Student: The target is a putative transcription factor interactor and regulator of the LisH family, from Medicago truncatula: MANNNSKEHVIFSVLQYLDDAGLKETVHTIERESGLYFDKEYFEDMILKGMWDEAEKYLSGFTKVEDNSHSTKIFFELRKQKYLEALVSNDRAKASNILMTDLIIFRSKSEALFKDLTHLLTIDNIRDHSLLSTYQDANSGRKNVMDEIKKVIKKNPKLDGKLNFPAIESQRLRRLLSERFHTYFLNLS

The starting binder is an antibody Fv: VH: EVQLQQSGAELVKPGASVKLSCKASGYTFTFDYIHWVKQRPGRGLEWIGRINSEGINIKYNLKFKSKATLTVDKPSSTAYMQLSSLTSEDSAVYYCARVPYDSFNPIQYWGQGTTLTVSS VL: QAVVTQESALTTSPGETVTLTCRSSTGAIKGNHLLNWVQEKPRHLFTGLIGGVDDRFPGVPARFSGSLIGNKAALTITGAQTEDEAIYFCALLYKDDWVFGGGTKLTVL

Predicted structure:
């Protein structure tokens, strides 16, 4: 269990400092591990770049697929697009693995949907299926996923309240440390 | 706007067949499910079955499996339900309803219903 | 064979909170169950309200909410309005078949 507001305030000050220092990978790792702040723009950027495993790993720091219907929708959209991109690139082995490891959890919620997703593996020319006949490229598919996820992020009780970085003064951690050192040196005299 | 436009009322004789239609508009009729529901006064609602927009993923309520046949015409974005060997028990209002494939939650949009009267 | 049971009728007044319930003969309704709350207004006007336990469809007024109460699913109308007078159906997916309840007639006086 988290201790109190002082621990959270320290973590936010550390996040601010590290972000100002340009240590972005470390900032996002702390976000995921602490679960205090969900960087929506970072998440959306990973979707647009097709970084499906990274996007899912980041999301898993805040919610699990079974937590609520909005979380289920987000995980489904990520995994579905990963699957469709494998199909379009004609990587049937990768697509089959995604279906049977990542998408199979959704079968219990809709056997009709899972049957349709499975059927896509059997189509020789994937563009013959109406879902993919108007598919332009991966970028347009990724934008559709982002639009669908935007509809549910603010409604998700596991993410609501974590979308805004709290207002804290610029360089707060640096100032607080300077005050501690100043106090220490005064006491030595 | 999503709309499901159903065919007009039908008056038919016992033993005949009828084909009811449900035309989808206001969205791309791809990778969706159309459900069919029967309503009789005092008997509530009965789910008949569903069909996907490809016309190949079909599920029937066992009660209606020998009565109803579901098909789809993709170019016209129209789903059909044929009811065979009609009896007075088939007199009802029949609805189509849309369920998008990526929704784990069901029936959001309903057609206006088609009244079928089976009378000698 | 599953049976879905609802109150046959309820009466409320404008501004009051009313709760409709839905029970399954096959056991307790749980958070991962697939169910649907549907409103029927006069002239066969059917509109989906809630998918699953609590997922309100786009465009449905915020006064409609879904929940679980004990073994039942519940539809709550907080601050009922006269236009909410309708028949409300609960539907449950059981073994890949949809099963509808008998419907609750809500009167708003």
């Amino acid at each position: 269990m988290a201790n109190n507001n002082s621990k959270e305030h320290v973590i936010f000050s550390v996040l601010q400092y590290l972000d100002d220092a340009g240590l972005k990978e470390t900032v996002h790792t702390i976000e995921r591990e602490s679960g205090l702040y969900f960087d929506k723009e970072y998440f959306e950027d990973m979707i647009l770049k097709g970084m499906w495993d990274e996007a899912e790993k980041y999301l898993s720091g805040f919610t699990k697929v079974e937590d609520n219907s909005h979380s289920t929708k987000i995980f489904f959209e990520l995994r579905k697009q990963k699957y469709l991109e494998a199909l379009v690139s004609n990587d049937r082995a990768k697509a089959s693995n995604i279906l049977m490891t990542d998408l199979i959890i959704f079968r219990s919620k809709s056997e009709a949907l899972f049957k349709d997703l499975t059927h896509l593996l059997t189509i020789d020319n994937i563009r013959d299926h109406s879902l993919l006949s108007t598919y332009q490229d991966a970028n347009s598919g990724r934008k559709n996923v982002m639009d669908e996820i935007k509809k549910v992020i603010k409604k998700n009780p596991k993410l609501d309240g974590k979308l805004n970085f709290p207002a804290i003064e610029s360089q707060r951690l640096r100032r607080l440390l300077s005050e501690r050192f100043h106090t220490y040196f005064l006491n030595l005299s | 706007e999503v709309q499901l436009q159903q065919s007009g009322a039908e008056l038919v004789k016992p033993g005949a067949s009828v084909k009811l239609s449900c035309k989808a508009s206001g969205y791309t009729f791809t990778f969706d499910y159309i459900h069919w529901v029967k309503q009789r006064p005092g008997r509530g609602l009965e789910w008949i079955g569903r069909i996907n927009s490809e016309g190949i993923n079909i599920k029937y309520n066992l009660k209606f499996k020998s009565k109803a046949t579901l098909t789809v015409d993709k170019p016209s974005s129209t789903a059909y339900m044929q009811l065979s060997s009609l009896t007075s028990e088939d007199s009802a209002v029949y609805y189509c309803a849309r369920v998008p494939y990526d929704s784990f939650n069901p029936i959001q949009y309903w057609g206006q219903g088609t009244t079928l009267t089976v009378s000698s | 064979q599953a049976v879905v049971t609802q109150e046959s009728a309820l009466t409320t007044s404008p501004g009051e909170t009313v709760t409709l319930t839905c029970r399954s003969s096959t056991g307790a309704i749980k958070g991962n169950h697939l169910l649907n709350w549907v409103q029927e207004k006069p002239r066969h006007l059917f509109t989906g309200l809630i998918g699953g336990v609590d997922d309100r469809f786009p465009g449905v007024p915020a006064r409609f909410s879904g929940s679980l109460i004990g073994n039942k699913a519940a539809l709550t109308i907080t601050g009922a309005q006269t236009e909410d007078e309708a028949i409300y159906f609960c539907a449950l997916l059981y073994k890949d078949d949809w099963v509808f309840g008998g419907g609750t007639k809500l009167t708003v006086l």

Where do they meet?

Tutor: On a mostly helical surface, where hydrophobic Phe76, Phe106 and Leu113 lie among charged residues such as Lys109 and Asp116, alongside a loop carrying His129, Ser130 and Leu131. Target residues go unprefixed, while binder residues carry HC or LC for the heavy or light chain, each numbered sequentially. Every structure and outcome here is a computed prediction, with no laboratory measurement behind it.

Student: What does HC p.Phe104Tyr do in CDR-H3?

Tutor: It is expected to reduce affinity sharply. The phenylalanine nestles against Phe76, Phe106, Lys109 and Leu113, whereas the tyrosine variant cannot be placed reliably. The added hydroxyl may be hard to accommodate in such greasy surroundings.

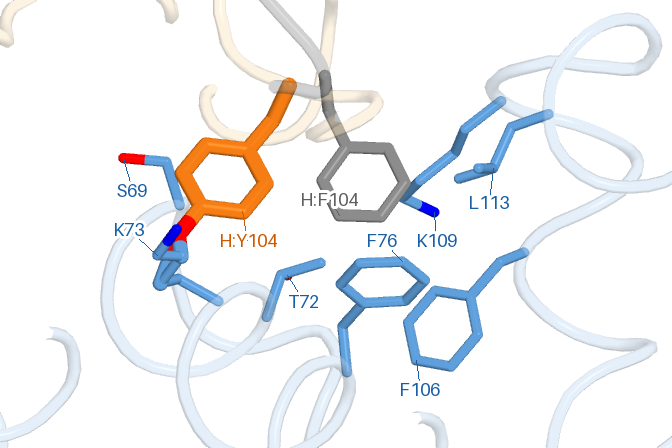
HC p.Phe104Tyr is shown with the old side chain gray, the new one orange, and target residues including Phe76, Phe106 and Leu113 blue. These views use one predicted model apiece and draw its polar contacts as dashes; the text counts only contacts that most of the models share.

Student: And HC p.Tyr33Ile/p.Asn57Lys/p.Asp102Met, one in each heavy-chain CDR?

Tutor: That comes out far behind the start in the prediction. Originally, HC Tyr33 and HC Asn57 hydrogen-bond to Asp116 and the Ala112 backbone, and HC Asp102 forms a salt bridge with Lys73. The variant has no dependable pose, and the blame cannot be divided among the three.

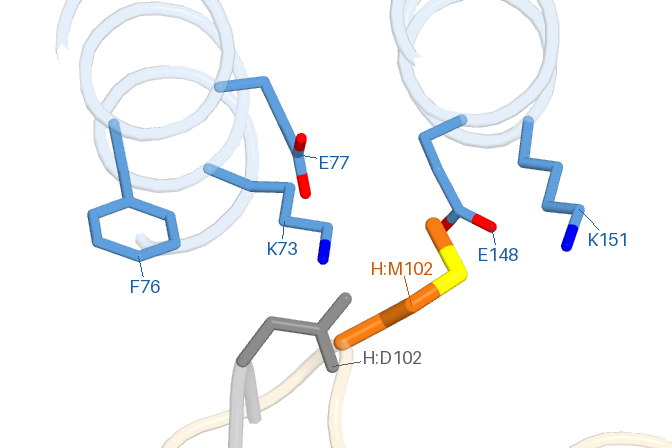
HC p.Asp102Met is overlaid on the earlier pose near Lys73, Glu77 and Glu148.

Student: What about HC p.Phe104Asp?

Tutor: Expected affinity falls steeply, so the start remains the best design so far. No trustworthy complex emerges. A short, charged side chain probably cannot replace a ring against Phe76, Phe106 and Leu113, and stripping water from a carboxylate is costly.

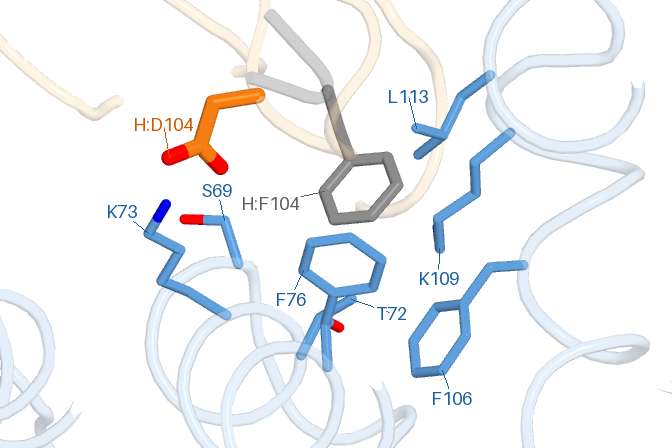
HC p.Phe104Asp is overlaid on the earlier pose among Phe76, Phe106 and Leu113.

Student: How does LC p.Leu34Tyr fare in CDR-L1?

Tutor: It comes out about level in the prediction and is not kept. Either side chain rests against Lys109, and a new contact between HC Tyr101 and Phe76 brings no evident advantage.

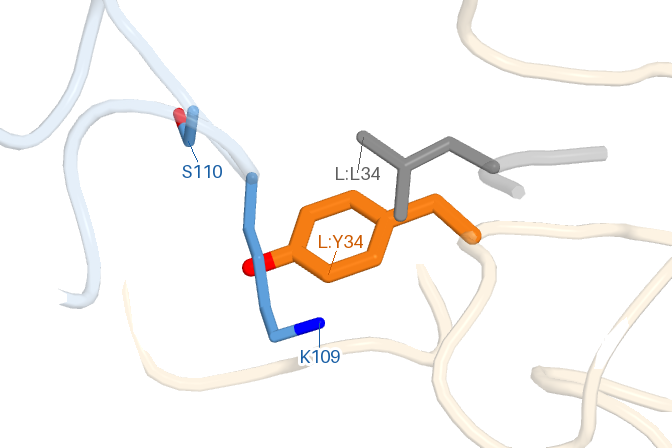
LC p.Leu34Tyr appears beside Lys109 and Ser110.

Student: What happens with HC p.Tyr101Phe/LC p.His33Asp, in CDR-H3 and CDR-L1?

Tutor: The pair is expected to enhance affinity and becomes the best design so far. Without the hydroxyl, HC Phe101 gives up the hydrogen bond to Lys80 and settles against Leu113 and Leu117 as well as Leu131, a plausible home for a nonpolar ring. LC Asp33 only grazes Lys109, where the histidine had no lasting contact, but neighboring LC Asn32 now engages Glu66, Asn68 and Lys109. Either mutation could be responsible.

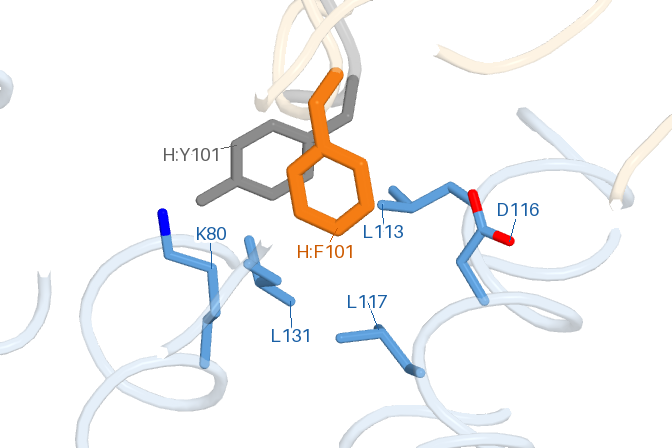
HC p.Tyr101Phe is drawn with Lys80, Leu113, Leu117 and Leu131.

Student: Building on that, what does HC p.Phe31Leu do in CDR-H1?

Tutor: It comes out ahead in the prediction and is carried forward. In this background the phenylalanine reaches only Leu131, while leucine also meets Asp116 and His129. The smaller, branched side chain seems to fit better between helix and loop.

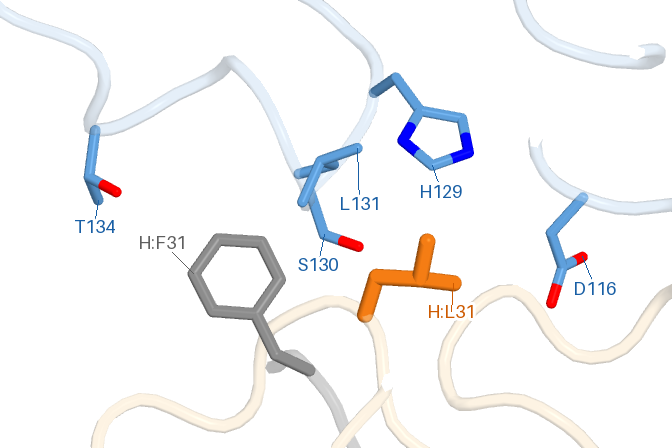
HC p.Phe31Leu is shown near Asp116, His129 and Leu131.

Student: And HC p.Leu31Phe/LC p.Asn32Gly?

Tutor: This step is expected to reduce affinity. The restored phenylalanine again touches only Leu131. LC Gly32 keeps a backbone hydrogen bond to Lys109 but loses the asparagine's bonds to Lys109 and the Glu66 backbone, along with its packing against Asn68. Since the reversal undoes a gain, the glycine's own cost is uncertain.

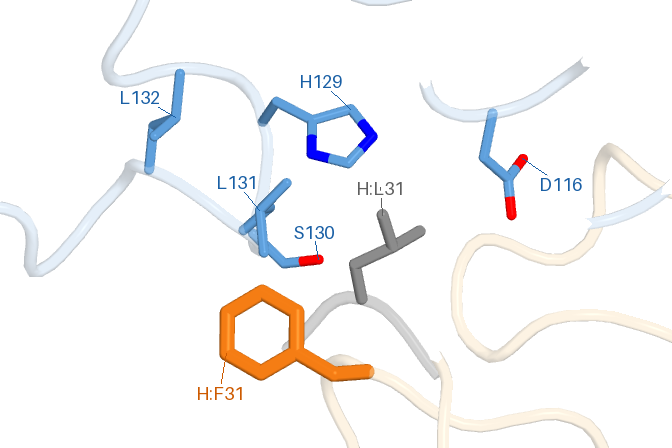
HC p.Leu31Phe appears with Asp116, His129 and Leu131.

Student: What about HC p.Thr30Trp, also in CDR-H1?

Tutor: The prediction puts it behind the best design so far. Threonine just brushes Ser130, and tryptophan finds no stable partner, although framework residue HC Lys74 gains a hydrogen bond to Ser130. The contacts do not clearly explain the loss.

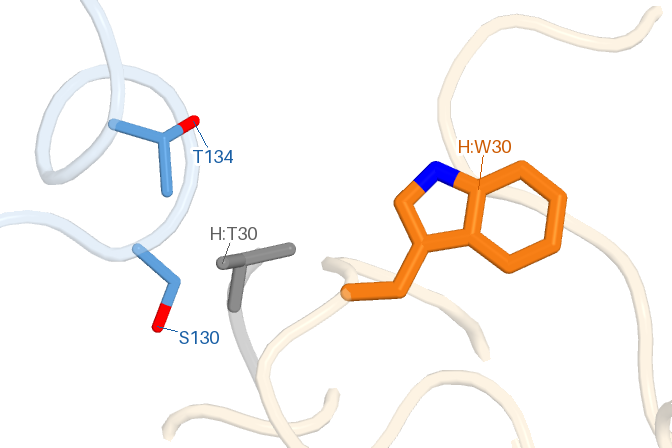
HC p.Thr30Trp is drawn beside Ser130 and Thr134.

Student: How does HC p.Tyr33Ile do alone?

Tutor: It is expected to reduce affinity greatly. Tyrosine lies against Ala112 and Asp116 while hydrogen-bonding to Asp116 and the backbones of Ala112 and Leu113. Isoleucine, shorter and nonpolar, hardly reaches that helix. HC Glu54 also loses its hold on His129 and Ser130, suggesting that the tyrosine helps seat the neighboring CDR.

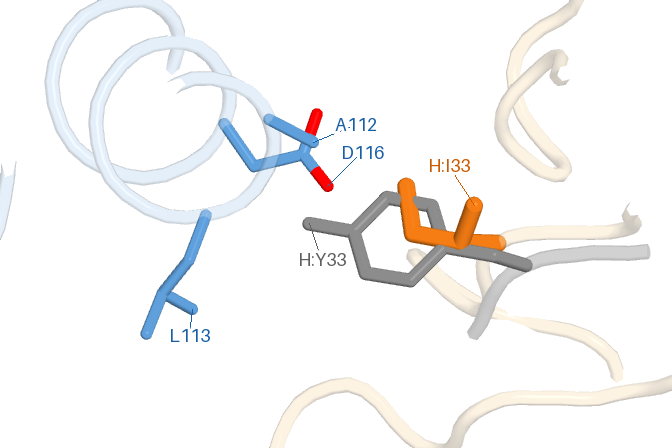
HC p.Tyr33Ile is shown facing Ala112, Leu113 and Asp116.

Student: What comes of HC p.Tyr33Arg/HC p.Phe101Ser/LC p.Gly31Leu?

Tutor: Together they come out behind in the prediction. Arginine forms a salt bridge with Asp116 but lacks the tyrosine's bonds to the target backbone, and serine gives up most of the ring's packing among the target leucines. LC Leu31 gains a contact with Asn68, where glycine only skimmed Ser69. The gains apparently fail to cover the losses.

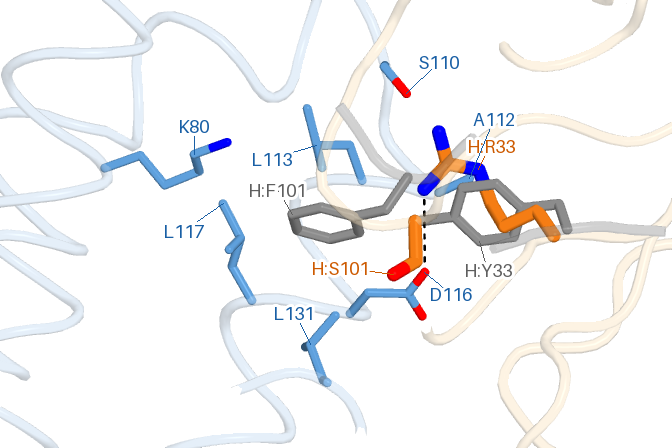
HC p.Tyr33Arg/p.Phe101Ser is drawn with Ala112, Leu113, Asp116, Leu117 and Leu131.

Student: And HC p.Thr30Asn/LC p.Asn32Ser?

Tutor: Lower affinity is expected. HC Asn30 sits more firmly against Ser130, but HC Leu31 slips off Asp116 and His129. LC Ser32, like glycine earlier, retains only the backbone bond to Lys109. That hints that the asparagine's longer amide matters, though neither step isolates it.

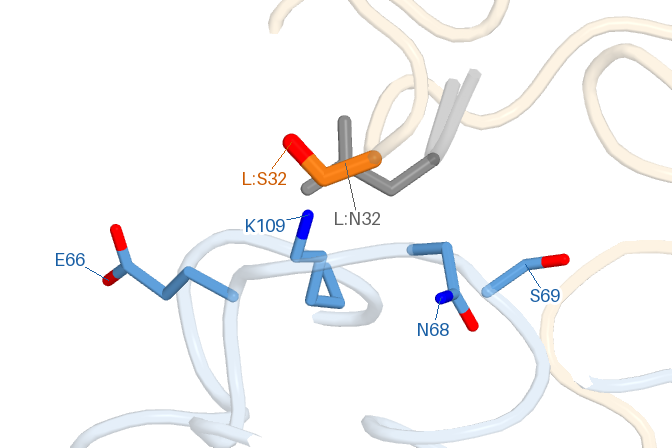
LC p.Asn32Ser appears near Glu66, Asn68 and Lys109.

Student: What does HC p.Thr30Val/LC p.Asp96Ser give?

Tutor: A design that trails in the prediction. Valine contacts Ser130 and Leu131, and in CDR-L3 serine replaces a like-charge encounter with Glu111 by a hydrogen bond. Both look favorable, so the contacts leave this outcome unexplained.

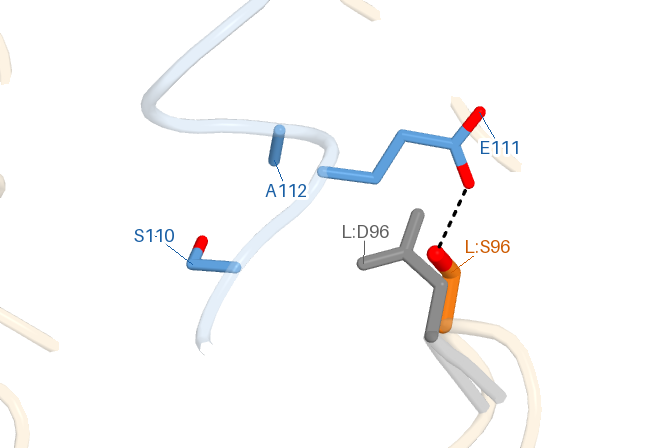
LC p.Asp96Ser is shown with Ser110, Glu111 and Ala112.

Student: How about HC p.Tyr33Met/p.Ile56Asn?

Tutor: That pair is expected to reduce affinity. Methionine still touches Ala112 but makes none of the tyrosine's hydrogen bonds, while HC Asn56 in CDR-H2 leans on His119 as isoleucine did. The missing tyrosine is the likelier cause, given the cost of replacing it alone.

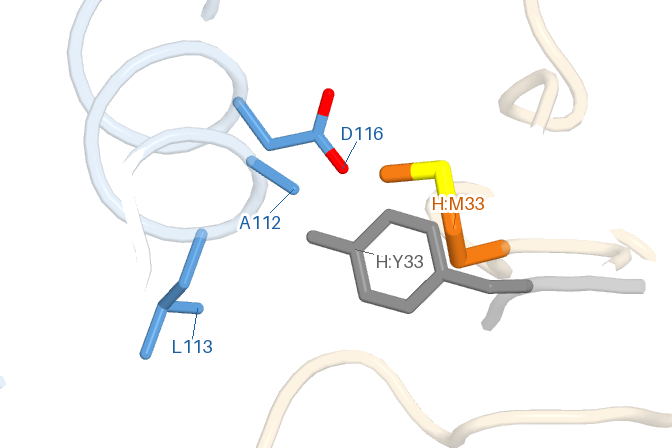
HC p.Tyr33Met is drawn beside Ala112, Leu113 and Asp116.

Student: What happens with HC p.Arg50Gly/HC p.Phe104Tyr/LC p.Asp55Thr?

Tutor: It lands far behind in the prediction, without a credible binding arrangement. Beforehand, HC Arg50 in CDR-H2 rests on Ala112, HC Phe104 fills the hydrophobic patch, and LC Asp55 in CDR-L2 forms a salt bridge with Lys155. The tyrosine mutation was very damaging alone in the starting design and may be enough here, so little follows about the other two.

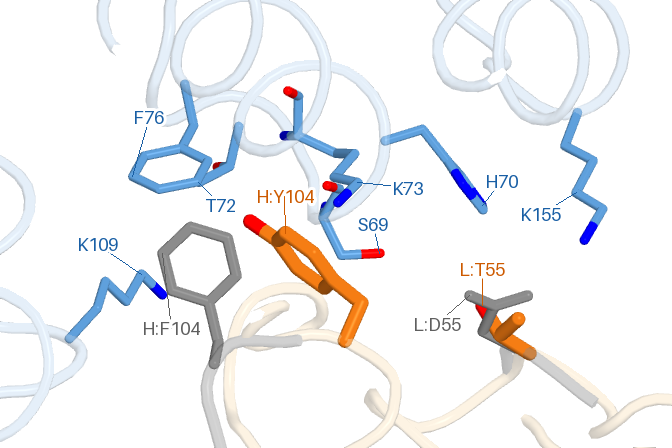
HC p.Phe104Tyr/LC p.Asp55Thr is overlaid on the earlier pose with His70, Phe76, Lys109 and Lys155.

Student: And HC p.Glu54Trp in CDR-H2?

Tutor: Predicted affinity drops. Tryptophan stays against His129 but loses the glutamate's hydrogen bonds to the side chain and backbone of Ser130. This loop seems to value a polar partner over bulk.

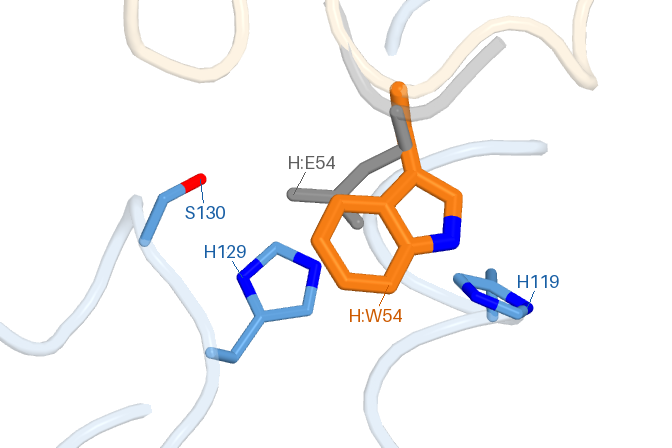
HC p.Glu54Trp appears near His119, His129 and Ser130.

Student: What does HC p.Phe101Val do?

Tutor: It comes out behind in the prediction. In the best design so far, the ring spans Leu113, Asp116, Leu117 and Leu131, and valine reaches only Leu131. The position appears to need size as well as hydrophobicity.

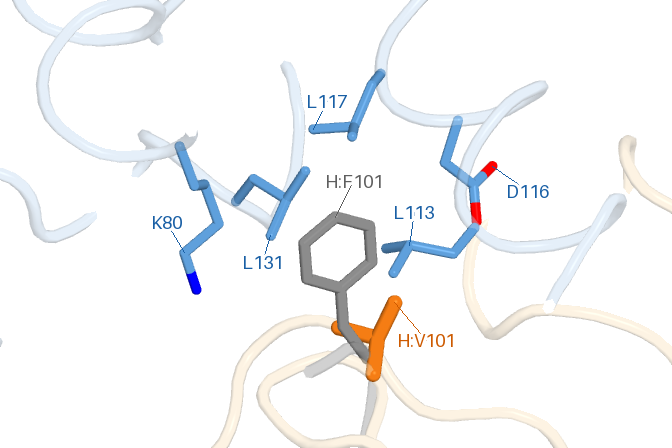
HC p.Phe101Val is shown with Leu113, Asp116, Leu117 and Leu131.

Student: How does HC p.Glu54Asp/HC p.Pro106Gly/LC p.Leu34Tyr fare?

Tutor: It is expected to enhance affinity, and all three mutations are kept. The shorter aspartate still hydrogen-bonds to Ser130, though it loses that residue's backbone and His129. LC Tyr34 lies on Lys109 as leucine did, a swap that was neutral alone earlier. Elsewhere, HC Lys74 bonds to Ser130 and HC Phe101 reaches Phe76. Neither HC Pro106 nor its replacement holds a contact with the target, but glycine might let CDR-H3 settle differently. No single mutation can take the credit.

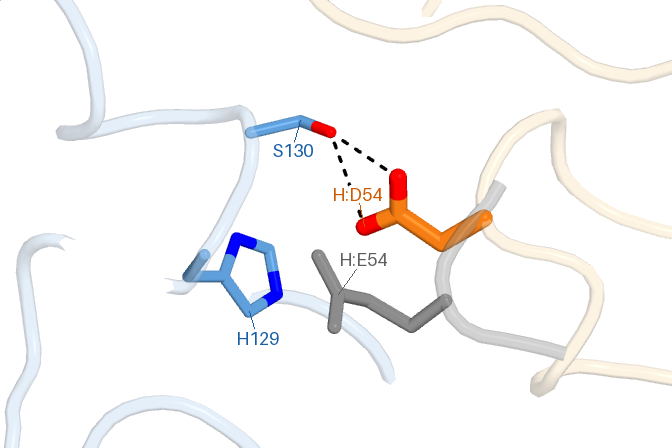
HC p.Glu54Asp is drawn beside His129 and Ser130.

Student: Which design is best overall?

Tutor: That one, which comes out far ahead of the start in the prediction and has a confidently modelled interface. It carries HC p.Phe31Leu/p.Glu54Asp/p.Tyr101Phe/p.Pro106Gly and LC p.His33Asp/p.Leu34Tyr.

Its sequence is: VH: EVQLQQSGAELVKPGASVKLSCKASGYTFTLDYIHWVKQRPGRGLEWIGRINSDGINIKYNLKFKSKATLTVDKPSSTAYMQLSSLTSEDSAVYYCARVPFDSFNGIQYWGQGTTLTVSS VL: QAVVTQESALTTSPGETVTLTCRSSTGAIKGNDYLNWVQEKPRHLFTGLIGGVDDRFPGVPARFSGSLIGNKAALTITGAQTEDEAIYFCALLYKDDWVFGGGTKLTVL

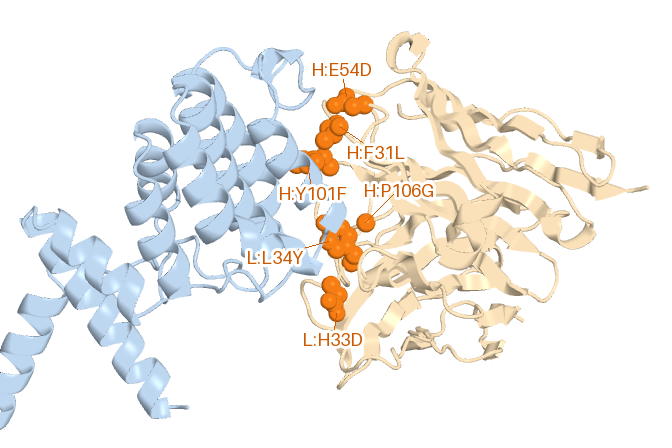
The whole final complex shows the target in pale blue, the binder in pale orange, and side chains that differ from the start as orange spheres.

Student: So what does this target want from a binder?

Tutor: The predictions favor two nonpolar rings in CDR-H3: HC Phe104 against Phe76, Phe106 and Leu113, and HC Phe101 across Leu113, Leu117 and Leu131. Beside them, they favor HC Tyr33 hydrogen-bonding to Asp116 and the helix backbone, with the amides of HC Asn52 and HC Asn57 also engaging Asp116. Near the Ser130 loop, they prefer compact, hydrophobic HC Leu31 and a hydrogen-bond acceptor such as HC Asp54. In the modelled light chain, LC Asn32 and LC Asp33 engage Lys109 and LC Asp55 pairs with Lys155, though their individual worth is less certain.

They argue against a hydroxyl or carboxylate at HC 104, replacing HC Tyr33, shrinking HC Phe101, tryptophan at HC 30 or HC 54, and probably shortening LC Asn32. Extra contacts at the rim do not reliably raise predicted affinity, so preserving the aromatic core and its hydrogen bonds comes first.